The target is the transcriptional repressor NrdR.

Target sequence: MRCPYCGNVETTVVETRESDEGDAVRRRRRCSACDKRFTTYERAELAMPAVVKKNGDRREFDREKLRASMTLALRKRNVSVDLIDAAIARIEDKVFTSGASEMSTSRIGEMVMRELKRLDKVAYVRFASVYREFEDIDAFSKLIQEI

Starting minibinder sequence: GLFMMVVMTAIEIVKEYKRKSDNASSKKEKIRILEKAIDIFQDILGELKGYESFKEVLRQLIEILRRRVERVRNA

Co-folded model of the target and the binder:
């Protein structure tokens, strides 16, 4: 690990501690050249599945794109940022634990629709209405008359 | 199918606003609740580019709500 003060590449670990939750390793390091000390953190880097579009294009999973889509659907709605973040975390967990190396945008879109329906029915309608084409106007006309 | 689920959810929204309106204590509040639902569907309708079948769904739901506003106003 390079010293951030003088650029010397030879630094030594003088102390190691795990975080209370066990998800990170904190290390205290000392530079052999300038004798200054600094702290580093190590965390697992987890690989998310690739996202495959209908045309076969592959992209990395993008949490911020997911957030933007959900925020747009929830515009003008009274849904807290905390609830939106929790929904995003649930989608990310499902994507990660799926065990797949790739996942379709259709599958991710279904997860988003389920979360939006839990959060706000209007947002669900907004998102779903542009997500798929609608095919059967005659069946709809009959359903509307029953209201 | 997805189309029917979305339509049924939009109908559920209409039913919820009708119920809230029915439970409101004044004519003015009943109308306000129904007009809020109309505004929601008008916003969605104005945001759609294409999707003519679903636009027609929204227009019919708006008309149902407008007719109910008139019934409340004339009661």
């Amino acid at each position: 690990m390079r010293c951030p003060y003088c650029g010397n590449v030879e630094t030594t670990v003088v102390e190691t501690r795990e975080s209370d939750e066990g998800d990170a390793v904190r290390r205290r390091r000392r530079c052999s050249a300038c004798d200054k000390r600094f702290t580093t953190y190590e965390r697992a880097e987890l690989a998310m599945p690739a996202v495959v579009k209908k045309n076969g294009d592959r992209r990395e999973f993008d949490r911020e794109k997911l957030r933007a889509s959900m925020t747009l659907a929830l515009r003008k709605r009274n849904v807290s940022v905390d609830l939106i973040d929790a929904a995003i975390a649930r989608i990310e967990d499902k994507v990660f634990t799926s065990g797949a190396s790739e996942m379709s945008t259709s599958r991710i879109g279904e997860m988003v629709m389920r979360e939006l329906k839990r959060l706000d029915k209007v947002a669900y309608v907004r998102f779903a209405s542009v997500y798929r084409e609608f095919e059967d106007i005659d069946a709809f006309s009959k359903l509307i008359q029953e209201i | 199918g997805l189309f029917m689920m979305v339509v049924m959810t939009a109908i559920e929204i209409v039913k919820e606003y009708k119920r809230k309106s029915d439970n409101a204590s004044s004519k003015k509040e009943k109308i306000r609740i129904l007009e809020k639902a109309i505004d929601i569907f008008q916003d969605i309708l104005g945001e759609l580019k294409g999707y003519e079948s679903f636009k027609e769904v929204l227009r019919q739901l708006i008309e149902i709500l407008r007719r109910r506003v008139e019934r409340v106003r004339n009661a």

Every structure and binding outcome described here comes from computation, and none has been measured experimentally.

## Trial 1: Q60E

Gln60, on the binder's third helix, lies against the target's Phe140. What happens to predicted binding with Q60E is that it stays about level. Glutamate keeps the contact with the ring, probably because it has nearly the same shape. The starting design remains the parent, the best design so far, on which the next trial is built.

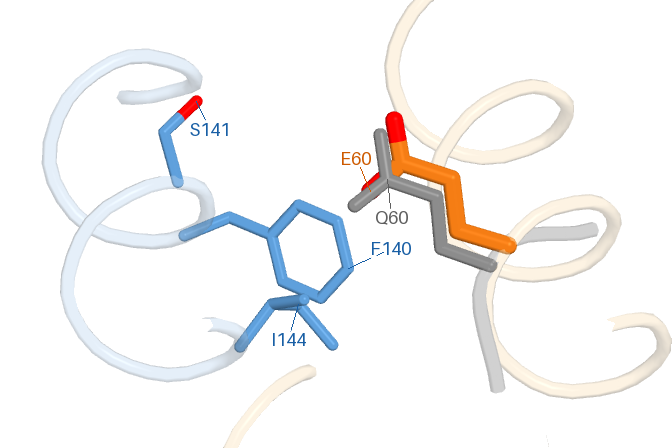
Q60E beside target Phe140 and Ile144, with the old side chain in gray, the new one in orange and target residues in blue. Dashes in these pictures mark polar contacts in a single prediction; the text goes by what most predictions agree on, which may be fewer bonds.

## Trial 2: V6E

Val6, on the binder's first helix, nestles among target Tyr124, Val125, Ala128 and Phe134. The binder bearing V6E is predicted to engage the target far less tightly than the parent does. It cannot be placed reliably, and the likely reason is the cost of stripping water from a carboxylate in a hydrophobic pocket.

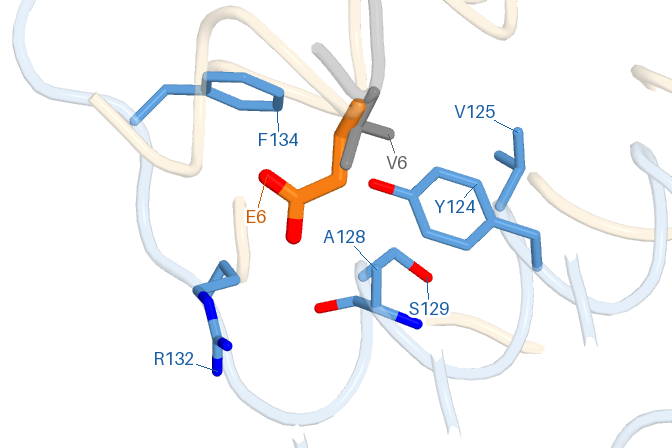
V6E among target Tyr124, Val125, Ala128 and Phe134.

## Trial 3: A10W

A turn further along the binder, Ala10 just grazes target Val125. If A10W is applied, binding is expected to fall sharply. No dependable pose emerges. A light contact need not mean spare room, and an indole probably cannot fit where the methyl sits.

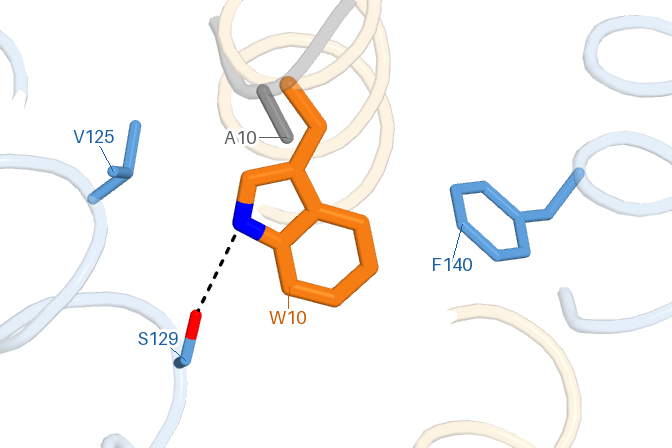
A10W with target Val125, Ser129 and Phe140.

## Trial 4: I44W

Ile44, on the binder's second helix, brushes target Val122, Val125 and Arg126. With I44W, predicted binding goes down steeply. The modelled complex is too uncertain to read, but the large ring may again hold the two surfaces apart.

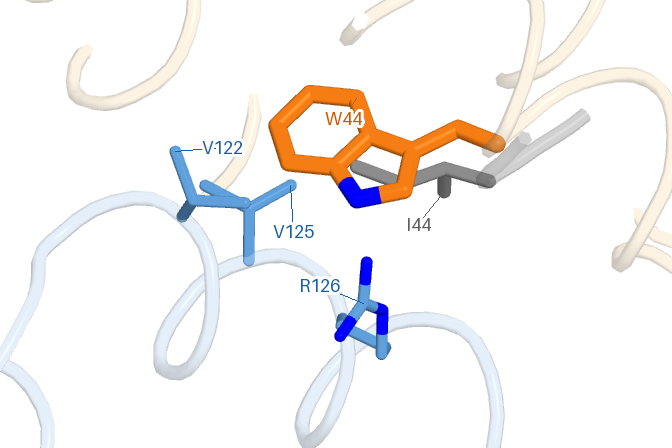
I44W with target Val122, Val125 and Arg126.

## Trial 5: I13S, Y51A and L61Y

In the binder, Ile13 on helix 1 meets target Lys121 and Val122, Tyr51 in the loop after helix 2 meets target Phe134, and Leu61 on helix 3 meets target Ile144. The binder bearing all three substitutions is predicted to hold less tightly than the parent. Its placement is uncertain. Lost hydrophobic surface at positions 13 and 51 or added bulk at 61 could each contribute.

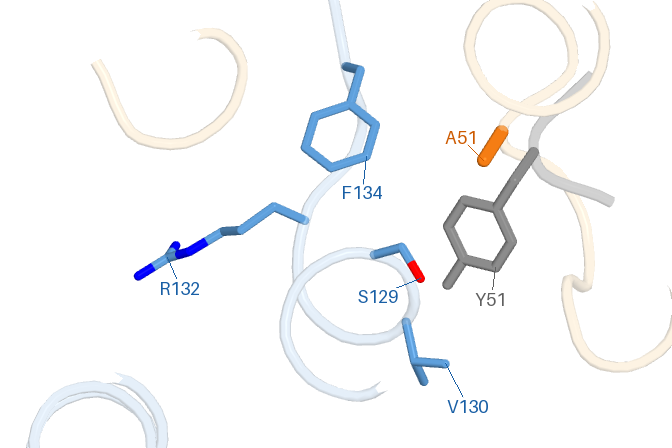
Y51A with target Ser129, Arg132 and Phe134.

## Trial 6: L2D

Leu2, at the start of the binder's first helix, rests on target Met113 and Arg132. If L2D is applied, binding is expected to stay essentially flat. Aspartate forms a salt bridge with Arg132 but also approaches the like charge of target Glu110. The new attraction may simply offset that repulsion and the lost packing.

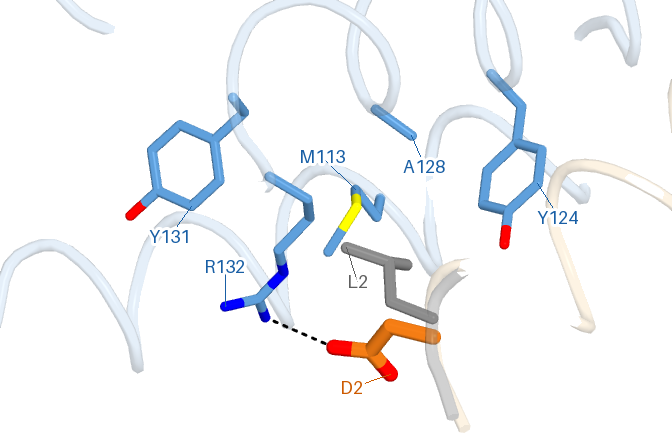
L2D near target Met113 and Arg132.

## Trial 7: T9D

Thr9, on binder helix 1, fits against target Lys121, Tyr124 and Val125. What happens to computed binding with T9D is that it drops a long way. There is no trustworthy pose to inspect. Despite the nearby lysine, this site is probably too enclosed for a charge, and threonine's methyl group is lost as well.

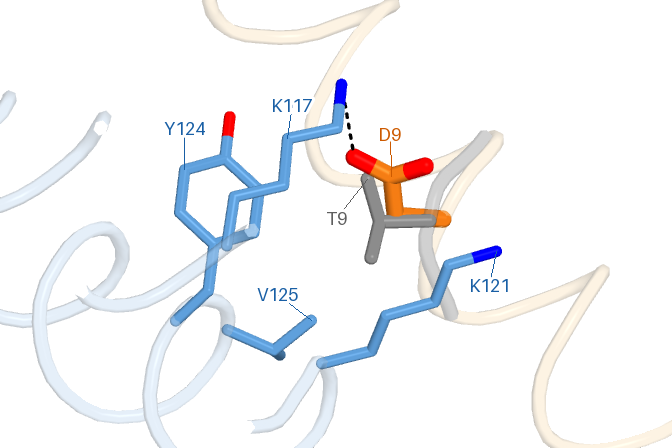
T9D with target Lys121, Tyr124 and Val125.

## Trial 8: L2I

This substitution moves the branch point of binder Leu2, which contacts target Met113 and Arg132. The binder bearing L2I is predicted to engage about as tightly as the parent. Isoleucine keeps both partners, suggesting that exact shape matters little here.

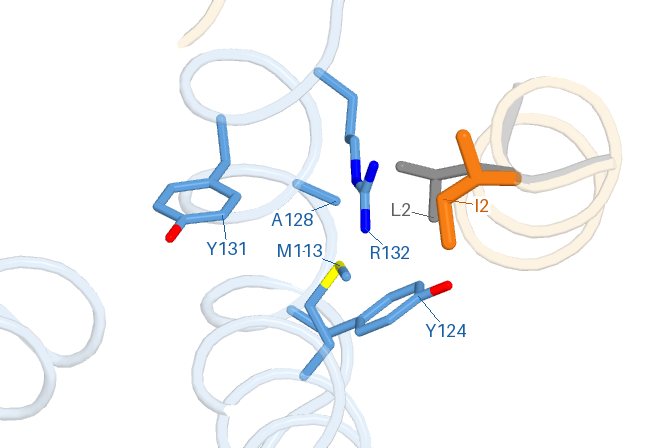
L2I near target Met113 and Arg132.

## Trial 9: L48I

Leu48, in the binder's loop between helices 2 and 3, leans on target Ser129. If L48I is applied, binding is predicted to go up. Isoleucine touches the same serine, so the contacts do not explain the gain, though a side chain branched nearer the backbone might steady the loop. L48I is carried forward into the parent.

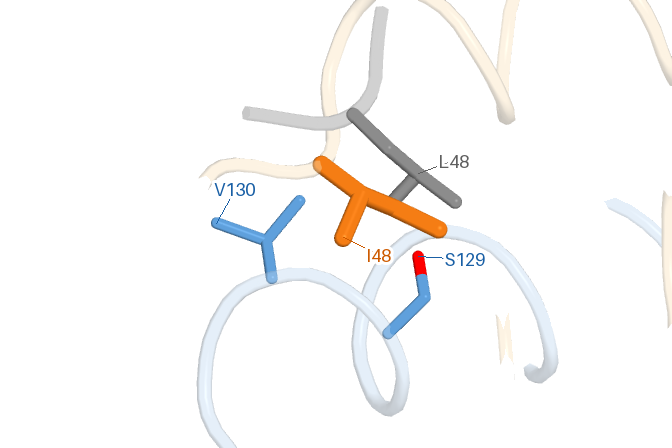
L48I beside target Ser129 and Val130.

## Trial 10: L61R

In the new parent, Leu61 on helix 3 makes only glancing contact with target Ile147. With L61R, modelled binding falls heavily. The binder has no well-defined placement. Arginine probably suits this hydrophobic neighbourhood poorly, and the leucine may also help hold the binder's own helices together.

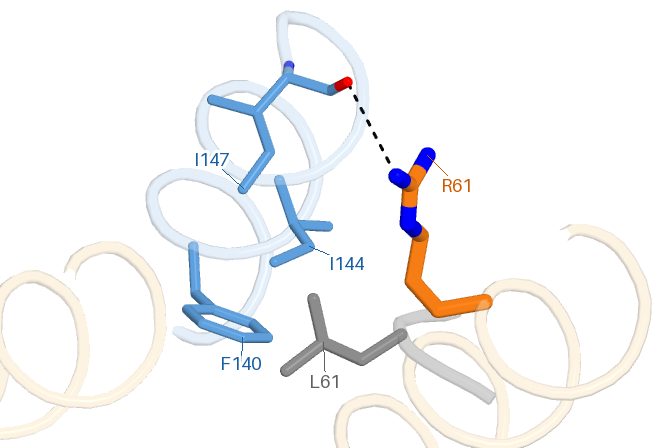
L61R with target Phe140, Ile144 and Ile147.

## Trial 11: V6L, K18H and D43A

Binder Val6 fills the pocket formed by target Tyr124, Val125, Ala128 and Phe134. Lys18, further along helix 1, skims target Ile147, and Asp43 on helix 2 forms a salt bridge with target Lys76. The binder bearing these substitutions is predicted to engage far less tightly than the parent. It adopts a different pose, in which Leu6 and Ala43 have no consistent partners and His18 lies on target Ile137. A poor pocket fit or the lost salt bridge could be responsible, but the effects cannot be separated.

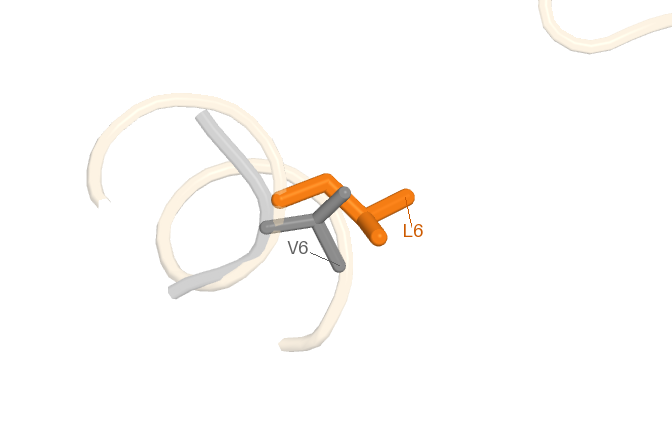
V6L with the old binder laid onto the new pose, where no target residue is close enough to be drawn.

## Trial 12: V6I

Here a single carbon is added to binder Val6, amid target Tyr124, Val125, Ala128 and Phe134. If V6I is applied, binding is expected to go down. Isoleucine retains only Ala128. Binder Phe3 also loses target Phe134, binder Ile11 loses target Leu143, and binder Tyr51 loses its hydrogen bond to the target backbone at Arg132. Even this little extra volume appears to lever the interface open.

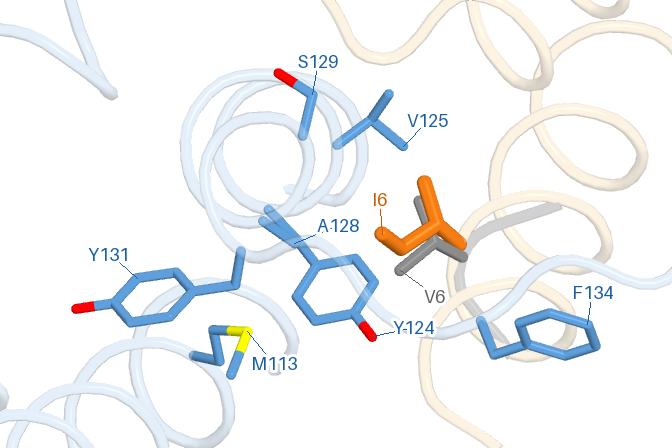
V6I among target Tyr124, Val125, Ala128 and Phe134.

## Trial 13: V6E

Glutamate again replaces binder Val6 between target Tyr124, Val125, Ala128 and Phe134, now in the parent carrying Ile48. What happens to predicted binding is that it drops sharply. This time there is a pose to read: Glu6 touches Tyr124 and Ala128 and makes a backbone hydrogen bond with the tyrosine. Binder Leu61 gains target Ile144, while binder Glu16 loses its salt bridge to target Lys121. The new contacts presumably cannot repay the cost of burying a charge.

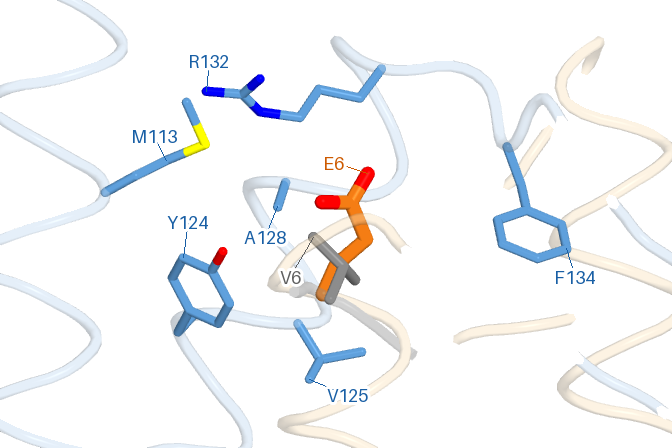
V6E with target Tyr124, Ala128 and Phe134.

## Trial 14: L2F, I11M and I13A

Along binder helix 1, Leu2 contacts target Met113, Arg132 and Phe134, Ile11 contacts target Leu143 and Ile147, and Ile13 contacts target Lys121 and Val122. The triple variant is modelled as engaging less tightly than the parent. Phe2 adds target Ala128 and Met11 keeps its partners, but Ala13 hardly reaches its own. Binder Glu12 trades its salt bridge with Lys121 for simple packing, and binder Ile40 loses Val122, although binder Ala10 and Lys15 gain contacts. A gap at position 13 is a plausible cause, but it is not tested alone.

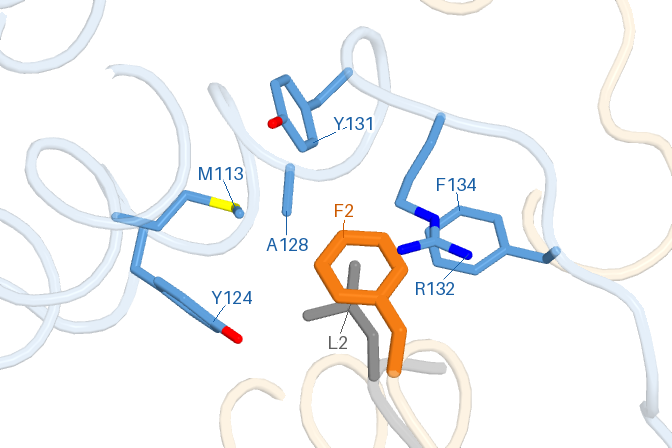
L2F with target Met113, Ala128, Arg132 and Phe134.

## Trial 15: L2W, M4N and I13F

On the same binder helix, Leu2 lies against target Met113, Arg132 and Phe134, Met4 against target Ala139 and Leu143, and Ile13 against target Lys121 and Val122. If all three substitutions are applied, binding is expected to decline steeply. No reliable complex results. Crowding by either aromatic ring, or the loss of methionine's hydrophobic contact, could be at work.

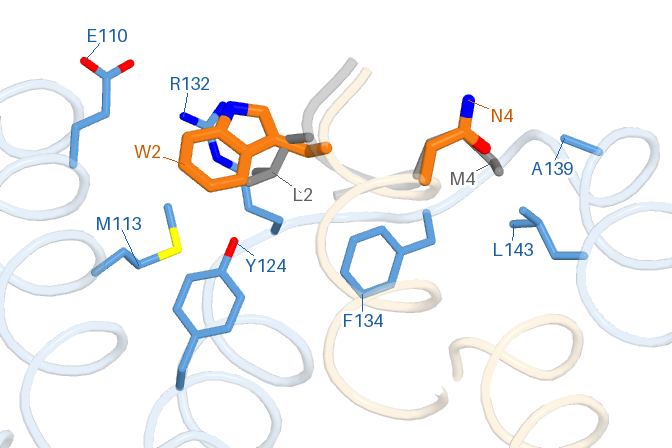
L2W and M4N with target Met113, Arg132, Ala139 and Leu143.

## Trial 16: M5E, M8K and F54Q

Met5 and Met8, on binder helix 1, lightly touch target Tyr124 and Leu143 respectively. Phe54, on helix 3, covers target Val125, Ser129 and Phe134. With these substitutions together, predicted binding goes up.

Glu5 forms a salt bridge with target Lys117, and Lys8 lies along Leu143. Gln54 hydrogen bonds to the target backbone at Ser129, Arg132 and Phe134, suggesting that an amide can satisfy polar groups that a phenyl ring cannot. Elsewhere, binder Leu2, Phe3 and Ala10 gain contacts, while binder Glu16 loses its salt bridge and Tyr51 its hydrogen bond. No single substitution can take the credit, and all three join the parent.

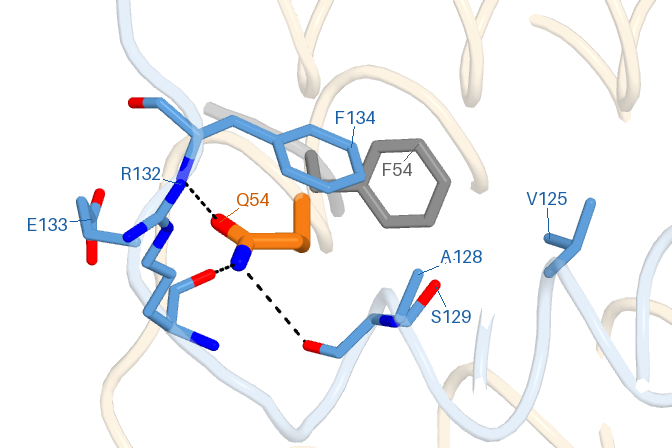
F54Q with target Ser129, Arg132, Glu133 and Phe134.

## Trial 17: L2I, K18R and I64L

Binder Leu2 now touches target Met113, Tyr131 and Arg132. Binder Lys18 hydrogen bonds to the backbone of target Ile147, and Ile64 on helix 3 meets target Ile144 and Ile147. The binder bearing these substitutions is predicted to hold about as tightly as the parent. Arg18 preserves the hydrogen bond, Ile2 keeps only Met113, and Leu64 keeps only Ile147. Other contacts come and go along helix 1, apparently balancing out, and the parent is unchanged.

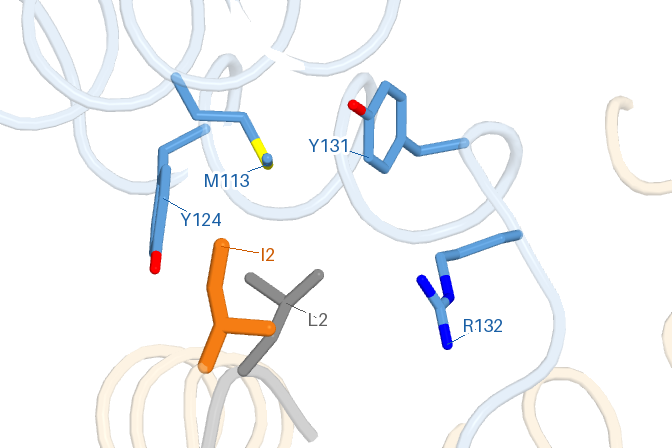
L2I with target Met113, Tyr131 and Arg132.

## Trial 18: V6K

Lysine takes the place of binder Val6, still surrounded by target Tyr124, Val125, Ala128 and Phe134. If V6K is applied, binding is expected to fall a long way. The binder cannot be positioned with confidence. Taken with the glutamate and isoleucine results, this suggests a pocket that resists both charge and extra size.

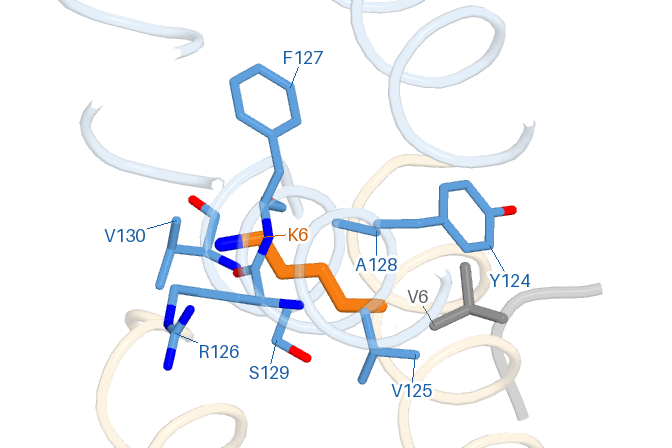
V6K, laid onto the parent's pose, with target Tyr124, Val125 and Ala128.

## Trial 19: Y51N

Tyr51, in the binder's loop, now lies across target Val130, Arg132 and Glu133. What happens to predicted binding with Y51N is that it rises. Asn51 hydrogen bonds to the target backbone at Ser129 and Arg132 and touches target Phe134. Binder Gln54 gains a hydrogen bond to Ser129, and binder Glu16 recovers its salt bridge with target Lys121, while some contacts of binder Leu2 and Phe3 shift or disappear. The short amide probably fits this stretch of backbone better than the ring, offering hydrogen bonds that the earlier alanine could not. Y51N is kept.

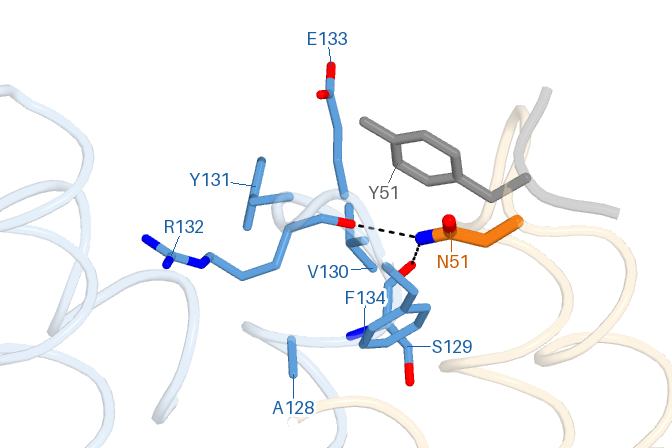
Y51N with target Ser129, Arg132 and Phe134.

## What the target wants from a binder

The best design comes from trial 19. It carries M5E, M8K, L48I, Y51N and F54Q, and is predicted to bind far better than the starting design, with a confidently modelled interface.

Final sequence: GLFMEVVKTAIEIVKEYKRKSDNASSKKEKIRILEKAIDIFQDILGEIKGNESQKEVLRQLIEILRRRVERVRNA

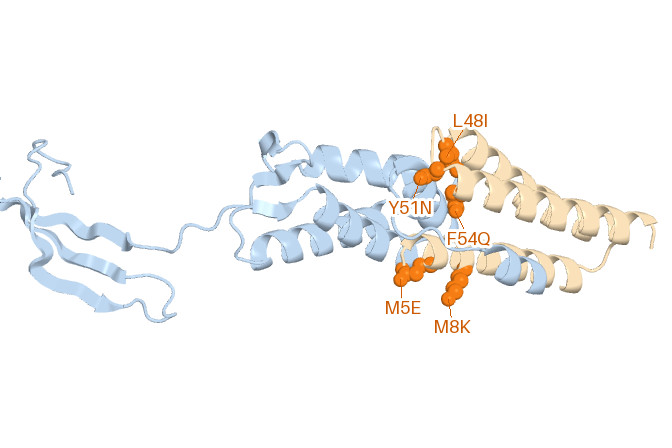
The final complex, with the target in pale blue, the binder in pale orange and the side chains that differ from the start as orange spheres.

The predictions favor small, uncharged side chains where binder helix 1 crosses target Tyr124, Val125 and Ala128: valine at position 6, threonine at 9 and alanine at 10. Larger hydrophobic residues surround this centre. Binder Ile13 and Ile40 cover target Val122, while binder Phe3, Ile11, Val57, Leu61 and Ile64 meet the target strip of Phe140, Leu143, Ile144 and Ile147. Most of these are not tested individually.

Opposite target Ser129 to Phe134, the predictions favor isoleucine at binder position 48 and hydrogen-bonding amides nearby: asparagine at 51 and, less certainly, glutamine at 54. Acidic residues complement the target's basic ones, with binder Glu12 and Glu16 paired to target Lys121, binder Asp43 to target Lys76, and binder Glu47 to target Arg75 and Arg126.

Binder positions 2 and 60 tolerate the single substitutions tried. The predictions argue against charge at 6, 9 or 61, extra volume at 6, and tryptophan at 10 or 44, where a light contact is easily mistaken for room to grow.